# Designing a minibinder for a molybdopterin synthase sulfur carrier

A glycine ends the chain of the molybdopterin synthase sulfur carrier subunit, and in this protein family it is the residue that carries the sulfur. In our target, the subunit from a Gemmatimonadota bacterium, the binding site takes in this tail, the adjoining strands and the loops and helices around them.

Target sequence: MSNRSSVTVVVPSSLRELTGGRTRLQLQARSVEEVLAQIRESEPLLAGRLFADGGEVRGFINVFVDGTEIRHLEPACRELRSGAVVTIVPSVAGG

Starting minibinder, 65 residues: DLTYDPKDLSPRGYAAFGRVVKDWYAMLAEAKKKMGKEEYKRFFEEQFEVLERKLEEVVRADRAQ

In silico complex, binder last:
Amino acid sequence: MSNRSSVTVVVPSSLRELTGGRTRLQLQARSVEEVLAQIRESEPLLAGRLFADGGEVRGFINVFVDGTEIRHLEPACRELRSGAVVTIVPSVAGG
Amino acid sequence: DLTYDPKDLSPRGYAAFGRVVKDWYAMLAEAKKKMGKEEYKRFFEEQFEVLERKLEEVVRADRAQ
Repeated sequence: MSNRSSVTVVVPSSLRELTGGRTRLQLQARSVEEVLAQIRESEPLLAGRLFADGGEVRGFINVFVDGTEIRHLEPACRELRSGAVVTIVPSVAGG
Repeated sequence: DLTYDPKDLSPRGYAAFGRVVKDWYAMLAEAKKKMGKEEYKRFFEEQFEVLERKLEEVVRADRAQ
């Protein structure tokens, strides 16, 4: 079993009230999927903004790992190493 | 609906917000072609801070009117 990695989640400052004023969350996680699951468990207000009722990331939100959008990552590349930065970025329709 | 929904902006606010985001994505696409992996990671992190300040100003200006 791989050890969990130290991962920073960067939250848009416009959403900081949903995390008690934090724009950086420090997590221990092995994968992007684990990061998202931990957000759902530990940050319910933020999760409400990020995830639709079906559990998918909302269309006006993009999630990046070290500058690469997660939907462009191969499943094998979703494993995280210590120092990885997961960034939540706004999007707009038509962009 | 929840936070950061474009529907919460006026038509002018939505247009300004969209332009800022589109320009930012276009700039990243060009930068990614020119930079090494670690340089791009650092550049992305820096430019996200810039994006946030620009978007905060758009939203603030829209709400103040």

All structures and outcomes here are computed predictions, not measurements, and real binding may differ.

The binder has an N-terminal loop and two helices. Its loop lies beside target S14 and L15, helix 1 meets the target's tail and N62, and helix 2 crosses the target's strands from D66 toward S13. Each trial alters the best design so far, called the reference, and is judged against it.

## The strand surface and its rim

Trial 1 makes the edits Y25->F and Y40->F, and computed binding goes down. In the reference, binder Y25 on helix 1 hydrogen-bonds to target N62, and binder Y40 on helix 2 to the backbone of target G67. The phenylalanines still touch these residues but have no hydroxyl to bond with. The missing bonds probably account for the loss, although their shares cannot be separated.

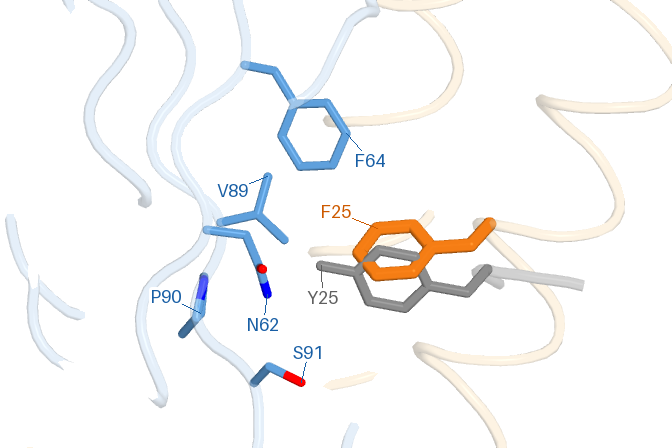
Binder edit Y25->F near target N62 and F64, with the old side chain in gray, the new one in orange and target residues in blue. Throughout, dashed lines are the polar contacts of just the one model drawn; the discussion ignores those that don't recur across predictions.

Trial 2, F44->L, brings a large predicted loss. Binder F44 projects from helix 2 against target F64, G67 and T87, whereas the leucine variant cannot be placed reliably on the target. Leucine is also hydrophobic, so this patch seems to need the breadth and flat shape of the ring as well.

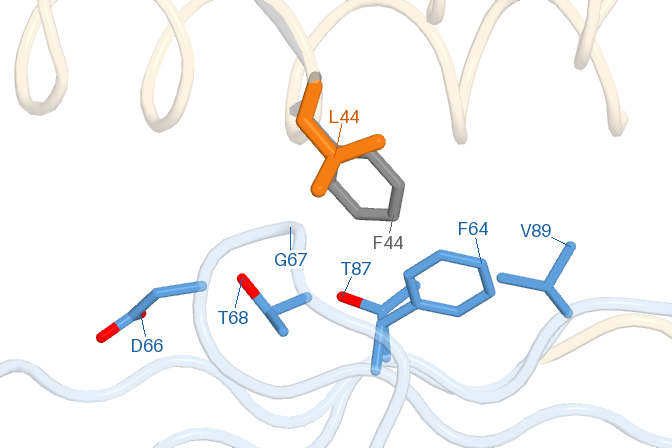
Binder edit F44->L, overlaid on the earlier pose, near target F64, G67 and T87.

Trial 3 combines F44->Q with E45->D and is strongly disfavored by the calculation. No dependable binding arrangement emerges. Glutamine puts a flexible, polar group where the ring meets target F64, a likely cost. The aspartate preserves the negative charge that, as binder E45, lies close to the similarly charged target D66.

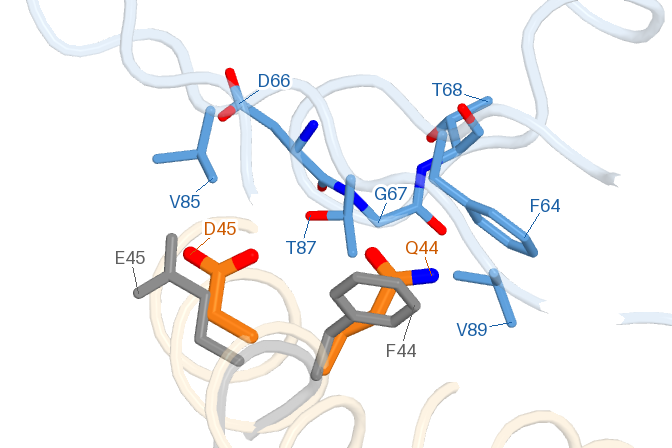
Binder edits F44->Q and E45->D, overlaid on the earlier pose, near target F64, D66 and T87.

In trial 4, L2->A and Y40->D are expected to reduce affinity greatly. Binder L2, in the loop, has no lasting target contact, while Y40 rests on target G67 and bonds to its backbone. A short aspartate could lose that reach and bring negative charge toward target D66. The variant's placement is uncertain, however, and neither edit is tested alone.

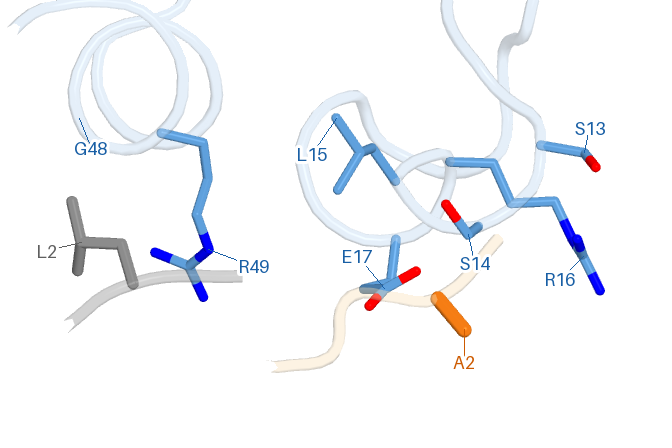
Binder edit L2->A, overlaid on the earlier pose, near target S14, R16 and R49.

Trial 5 pairs K41->R with F44->H, and computed binding falls sharply. In the reference, binder K41 forms a salt bridge with target D66 and a hydrogen bond to the backbone of target G83. Arginine keeps the charge, whereas histidine is smaller and more polar than phenylalanine. That makes position 44 the likelier cause, but the modelled complex is too uncertain to confirm it. The starting design remains the reference.

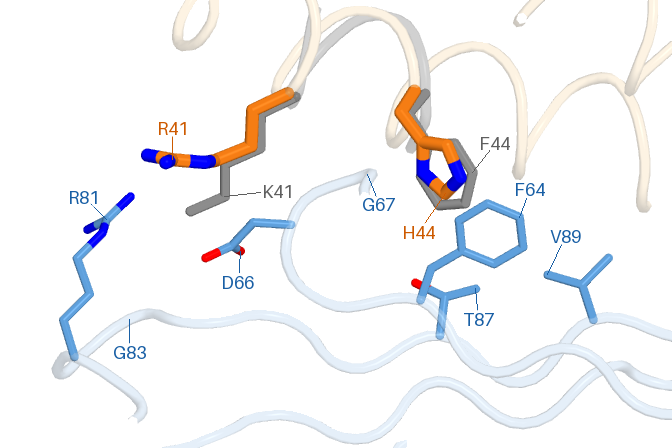
Binder edits K41->R and F44->H near target F64, D66, G83 and T87.

## From the N-terminal loop to helix 2

Trial 6 introduces T3->N and K32->Q, giving a large predicted gain. Binder T3 leans on target L15, while its replacement only grazes target S14, E17 and R49. On helix 1, binder Q32 turns a marginal contact with target T68 into a hydrogen bond. Elsewhere, binder D1 gains a salt bridge to target R16, and binder K7 meets target F60. A better seated loop, the new bond or both may be responsible. Both edits enter the reference.

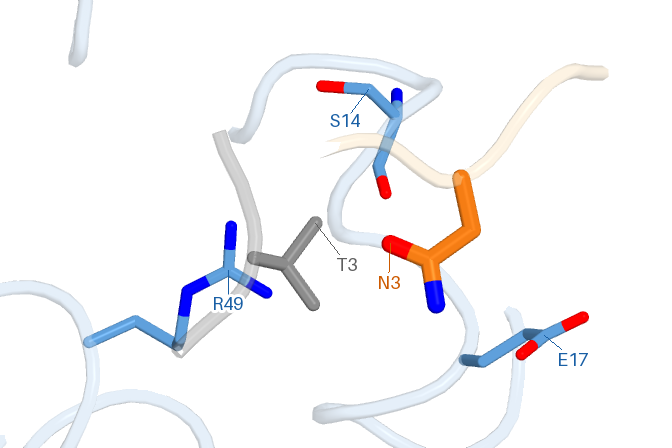
Binder edit T3->N near target S14, E17 and R49, with the old binder overlaid on the new pose.

Trial 7, K37->R, leaves computed binding essentially unchanged. Binder K37, on helix 2, has no consistent partner, and arginine brings its positive charge near target R81. Binder Y25 adds contact with target N62, while binder F17 loses contact with target S91. These changes appear minor or offsetting, and the edit is not kept.

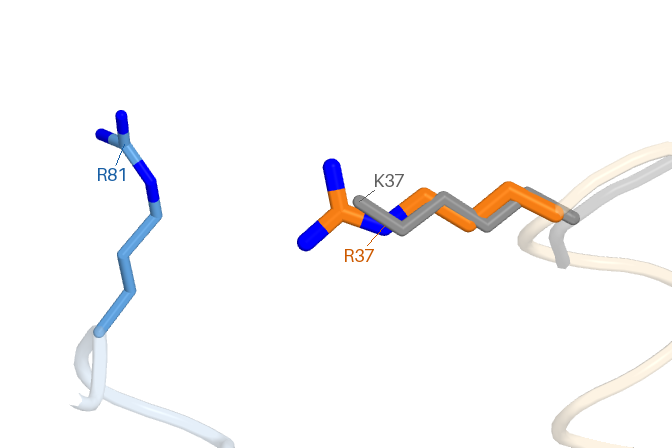
Binder edit K37->R near target R81.

Trial 8, with F44->W and L51->V, is predicted to weaken binding greatly. The reference holds binder F44 against target F64, G67 and T87, with binder L51 just reaching target V89; the variant has no trustworthy placement. Tryptophan may be too bulky for the patch, although shortening residue 51 to valine, a poorer helix former, could also contribute.

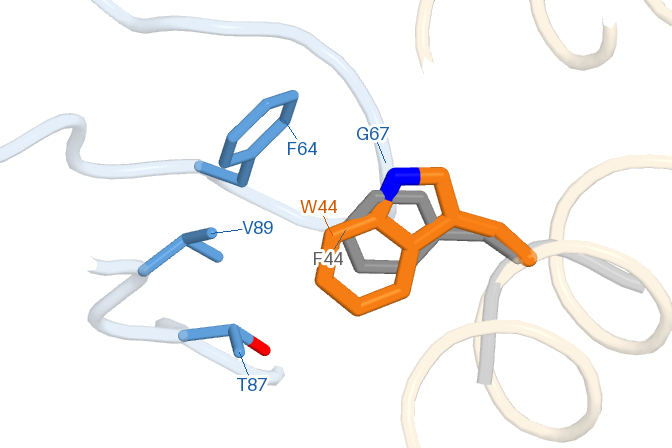
Binder edit F44->W near target F64, G67, T87 and V89.

Trial 9 makes the edit P6->E, which the calculation disfavors. Binder P6 only brushes target S91, and glutamate finds no stable partner. Although binder Y25 gains contact with target N62, the binder's loop loses the links from D1 to target R16 and from K7 to target F60. Proline restricts its backbone, so it plausibly helps by holding its neighbors in position.

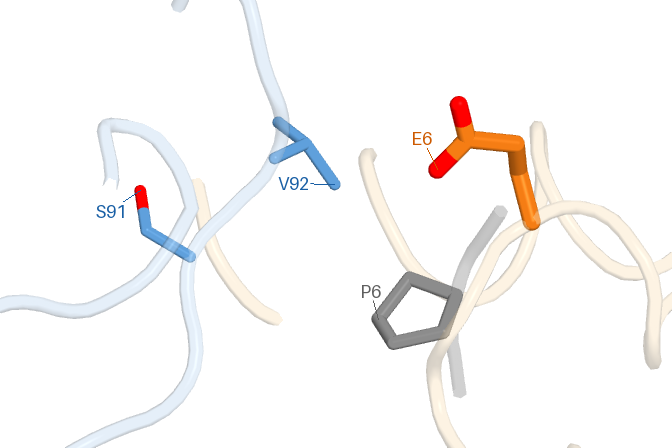
Binder edit P6->E near target S91 and V92.

## The target's S13 loop and its neighbors

In trial 10, E52->Y produces a predicted loss. Binder E52, on helix 2, hydrogen-bonds to both the side chain and backbone of target S13. Tyrosine instead lies against target P12, L15 and P90 and bonds to the backbone of target I88. Other contacts appear too, but binder D1 leaves target R16 and binder Y4 leaves target S14. The added packing apparently cannot make up for these losses and the carboxylate's hold on S13.

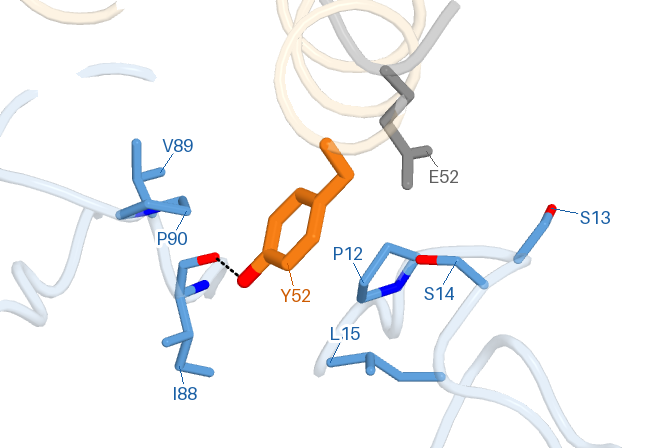
Binder edit E52->Y near target P12, S13, L15, I88 and P90.

Trial 11, D1->S, is expected to enhance affinity. The binder's first residue exchanges its salt bridge with target R16 for a hydrogen bond to the same residue. The contacts alone do not explain the gain, though an exposed salt bridge often yields little once the cost of displacing water is paid. The reference now carries S1.

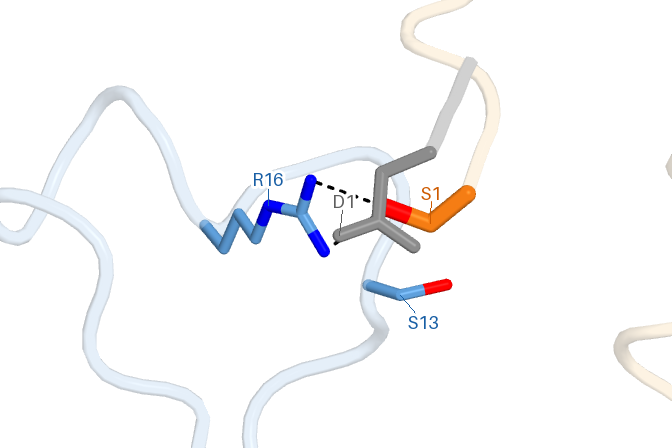
Binder edit D1->S near target S13 and R16.

## The target's tail and the surrounding surface

Trial 12 combines V21->S and L55->D, and the predicted loss is large. Binder V21, on helix 1, sits against target S91, whereas serine meets target G95. On helix 2, binder L55 lightly touches target P90, whereas aspartate skims target S13 and S14. The binder shifts, and its loop loses contacts with target S14, R16 and E17. Making both nonpolar positions polar may unseat the helices from the base of the tail.

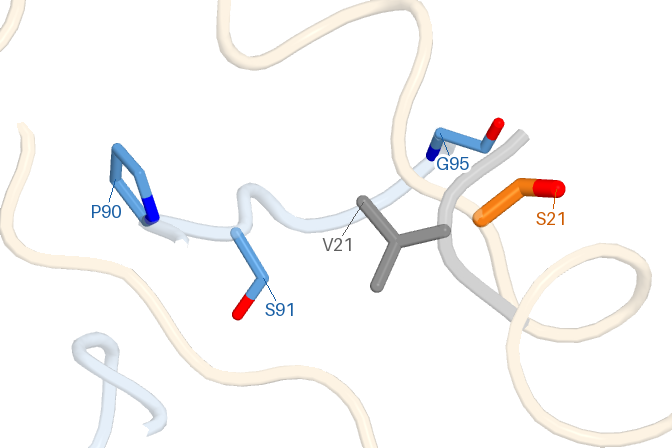
Binder edit V21->S near target P90, S91 and G95.

With E45->A and L51->Y in trial 13, computed binding goes up. Where leucine scarcely reaches target V89, binder Y51 lies against it and hydrogen-bonds to the backbone of target P90. Binder F48 also gains target P90, binder V21 gains target V92, and binder S1 trades its bond to target R16 for contact with S13. Alanine gives up a faint contact with target V85 and removes a charge seen earlier near target D66. Either edit could help, and both are carried forward.

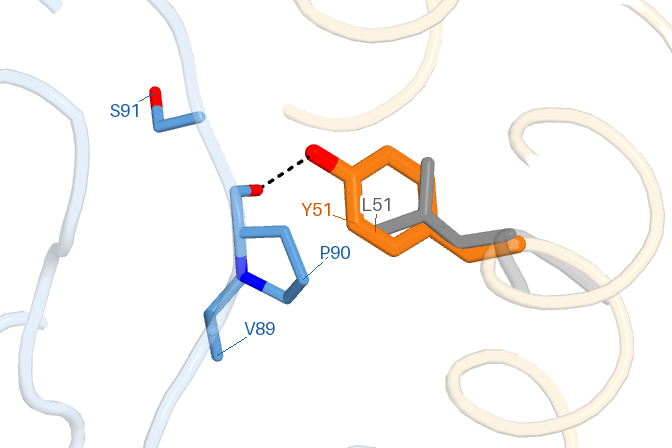
Binder edit L51->Y near target V89, P90 and S91.

Trial 14 makes the edits S1->F and F44->H and is predicted to weaken binding substantially. Binder H44 still touches target F64, G67 and T87, but having the same neighbors need not make a polar ring as favorable. Binder F1 loses the contact with target S13 and only grazes S14. Binder Y4 also parts from target S14, and binder D5 loses a salt bridge with target R49. Both the ring and the disturbed loop may matter.

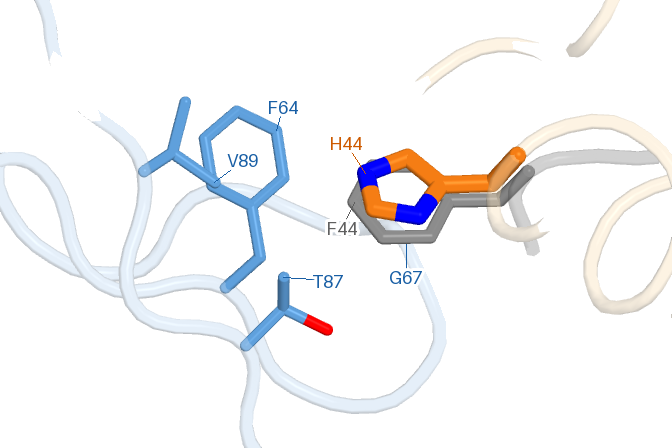
Binder edit F44->H near target F64, G67, T87 and V89.

Trial 15, Y25->K, is favored by the calculation. Binder Y25 bonds to target N62 and rests against target F64 and E69. Lysine keeps the N62 bond, forms a salt bridge with E69 and bonds to the backbone of the target's terminal G95. These polar contacts appear to outweigh both the lost ring and the nearby positive charge of target R71. K25 joins the reference.

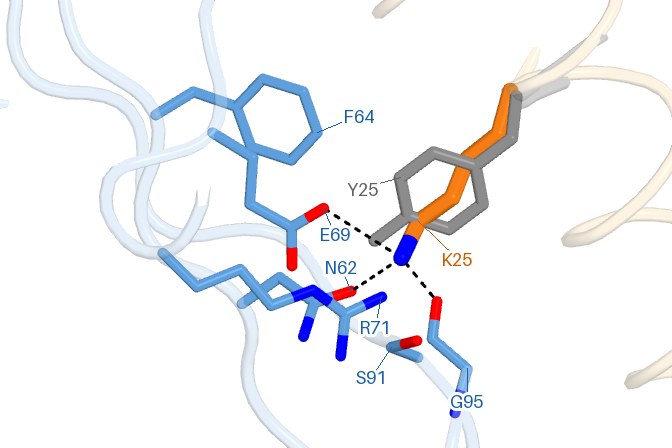
Binder edit Y25->K near target N62, E69, R71 and G95.

In trial 16, F17->N and E52->R send computed binding steeply down. Binder F17, on helix 1, covers target S91 and V92, but asparagine retains only V92. Binder R52 loses the glutamate's hydrogen bonds to target S13. The binder shifts, bringing its P6 to target V92 while its loop loses contacts with target S13, S14 and R49. The result fits a need for a hydrogen-bond acceptor at position 52, though the lost ring may share the blame.

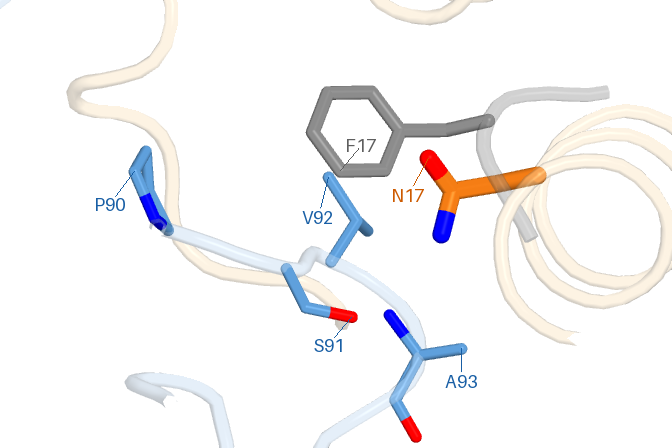
Binder edit F17->N near target S91, V92 and A93.

Trial 17 pairs N3->G with K7->Y and is expected to reduce affinity. In this reference, binder N3 hydrogen-bonds to target E17, a link that glycine loses. Binder K7 lies against target F60, whereas tyrosine only brushes target P90 and S91. Binder S1 and Y4 lose their contacts as well, suggesting that the loop's residues depend on one another for positioning. Neither edit is kept.

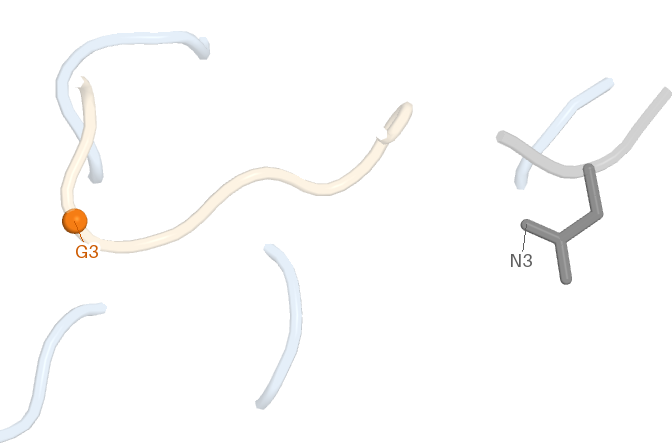
Binder edit N3->G, with the old binder overlaid on the new pose and no target residue close enough to draw.

## The interface as a whole

The best design is that of trial 15, which carries D1->S, T3->N, Y25->K, K32->Q, E45->A and L51->Y. It shows a large predicted gain over the start, and its interface is modelled with confidence.

Final sequence: SLNYDPKDLSPRGYAAFGRVVKDWKAMLAEAQKKMGKEEYKRFFAEQFEVYERKLEEVVRADRAQ

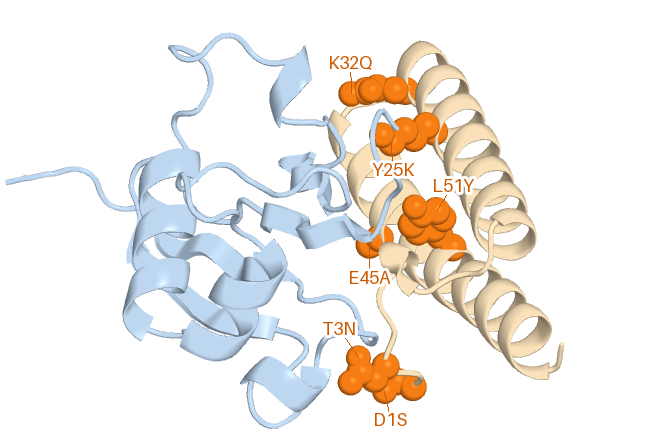
The final complex, with the target in pale blue, the binder in pale orange and side chains that differ from the start as orange spheres.

The predictions favor an aromatic core over the target's strands: binder F44 against target F64, G67 and T87, flanked by binder W24, F48 and Y51 around target V89. Phenylalanine at 44 has the strongest support, since every variant replacing it shows a large predicted loss, although only leucine is tested alone. W24 and F48 are never varied.

Around that core, the calculation favors polar groups that reach specific partners: binder E52 to target S13, binder K25 to target N62, E69 and G95, and, on evidence from paired edits, binder Y40 and Q32 to target G67 and T68, respectively. Along the target's tail it prefers designs that keep binder F17, V21 and L55 nonpolar. In the binder's loop it prefers S1 and P6, and probably N3 and K7. By these predictions, a design should avoid changing the size or polarity of the ring at 44, removing the carboxylate at 52, making the nonpolar contacts with the tail polar, or loosening the N-terminal loop.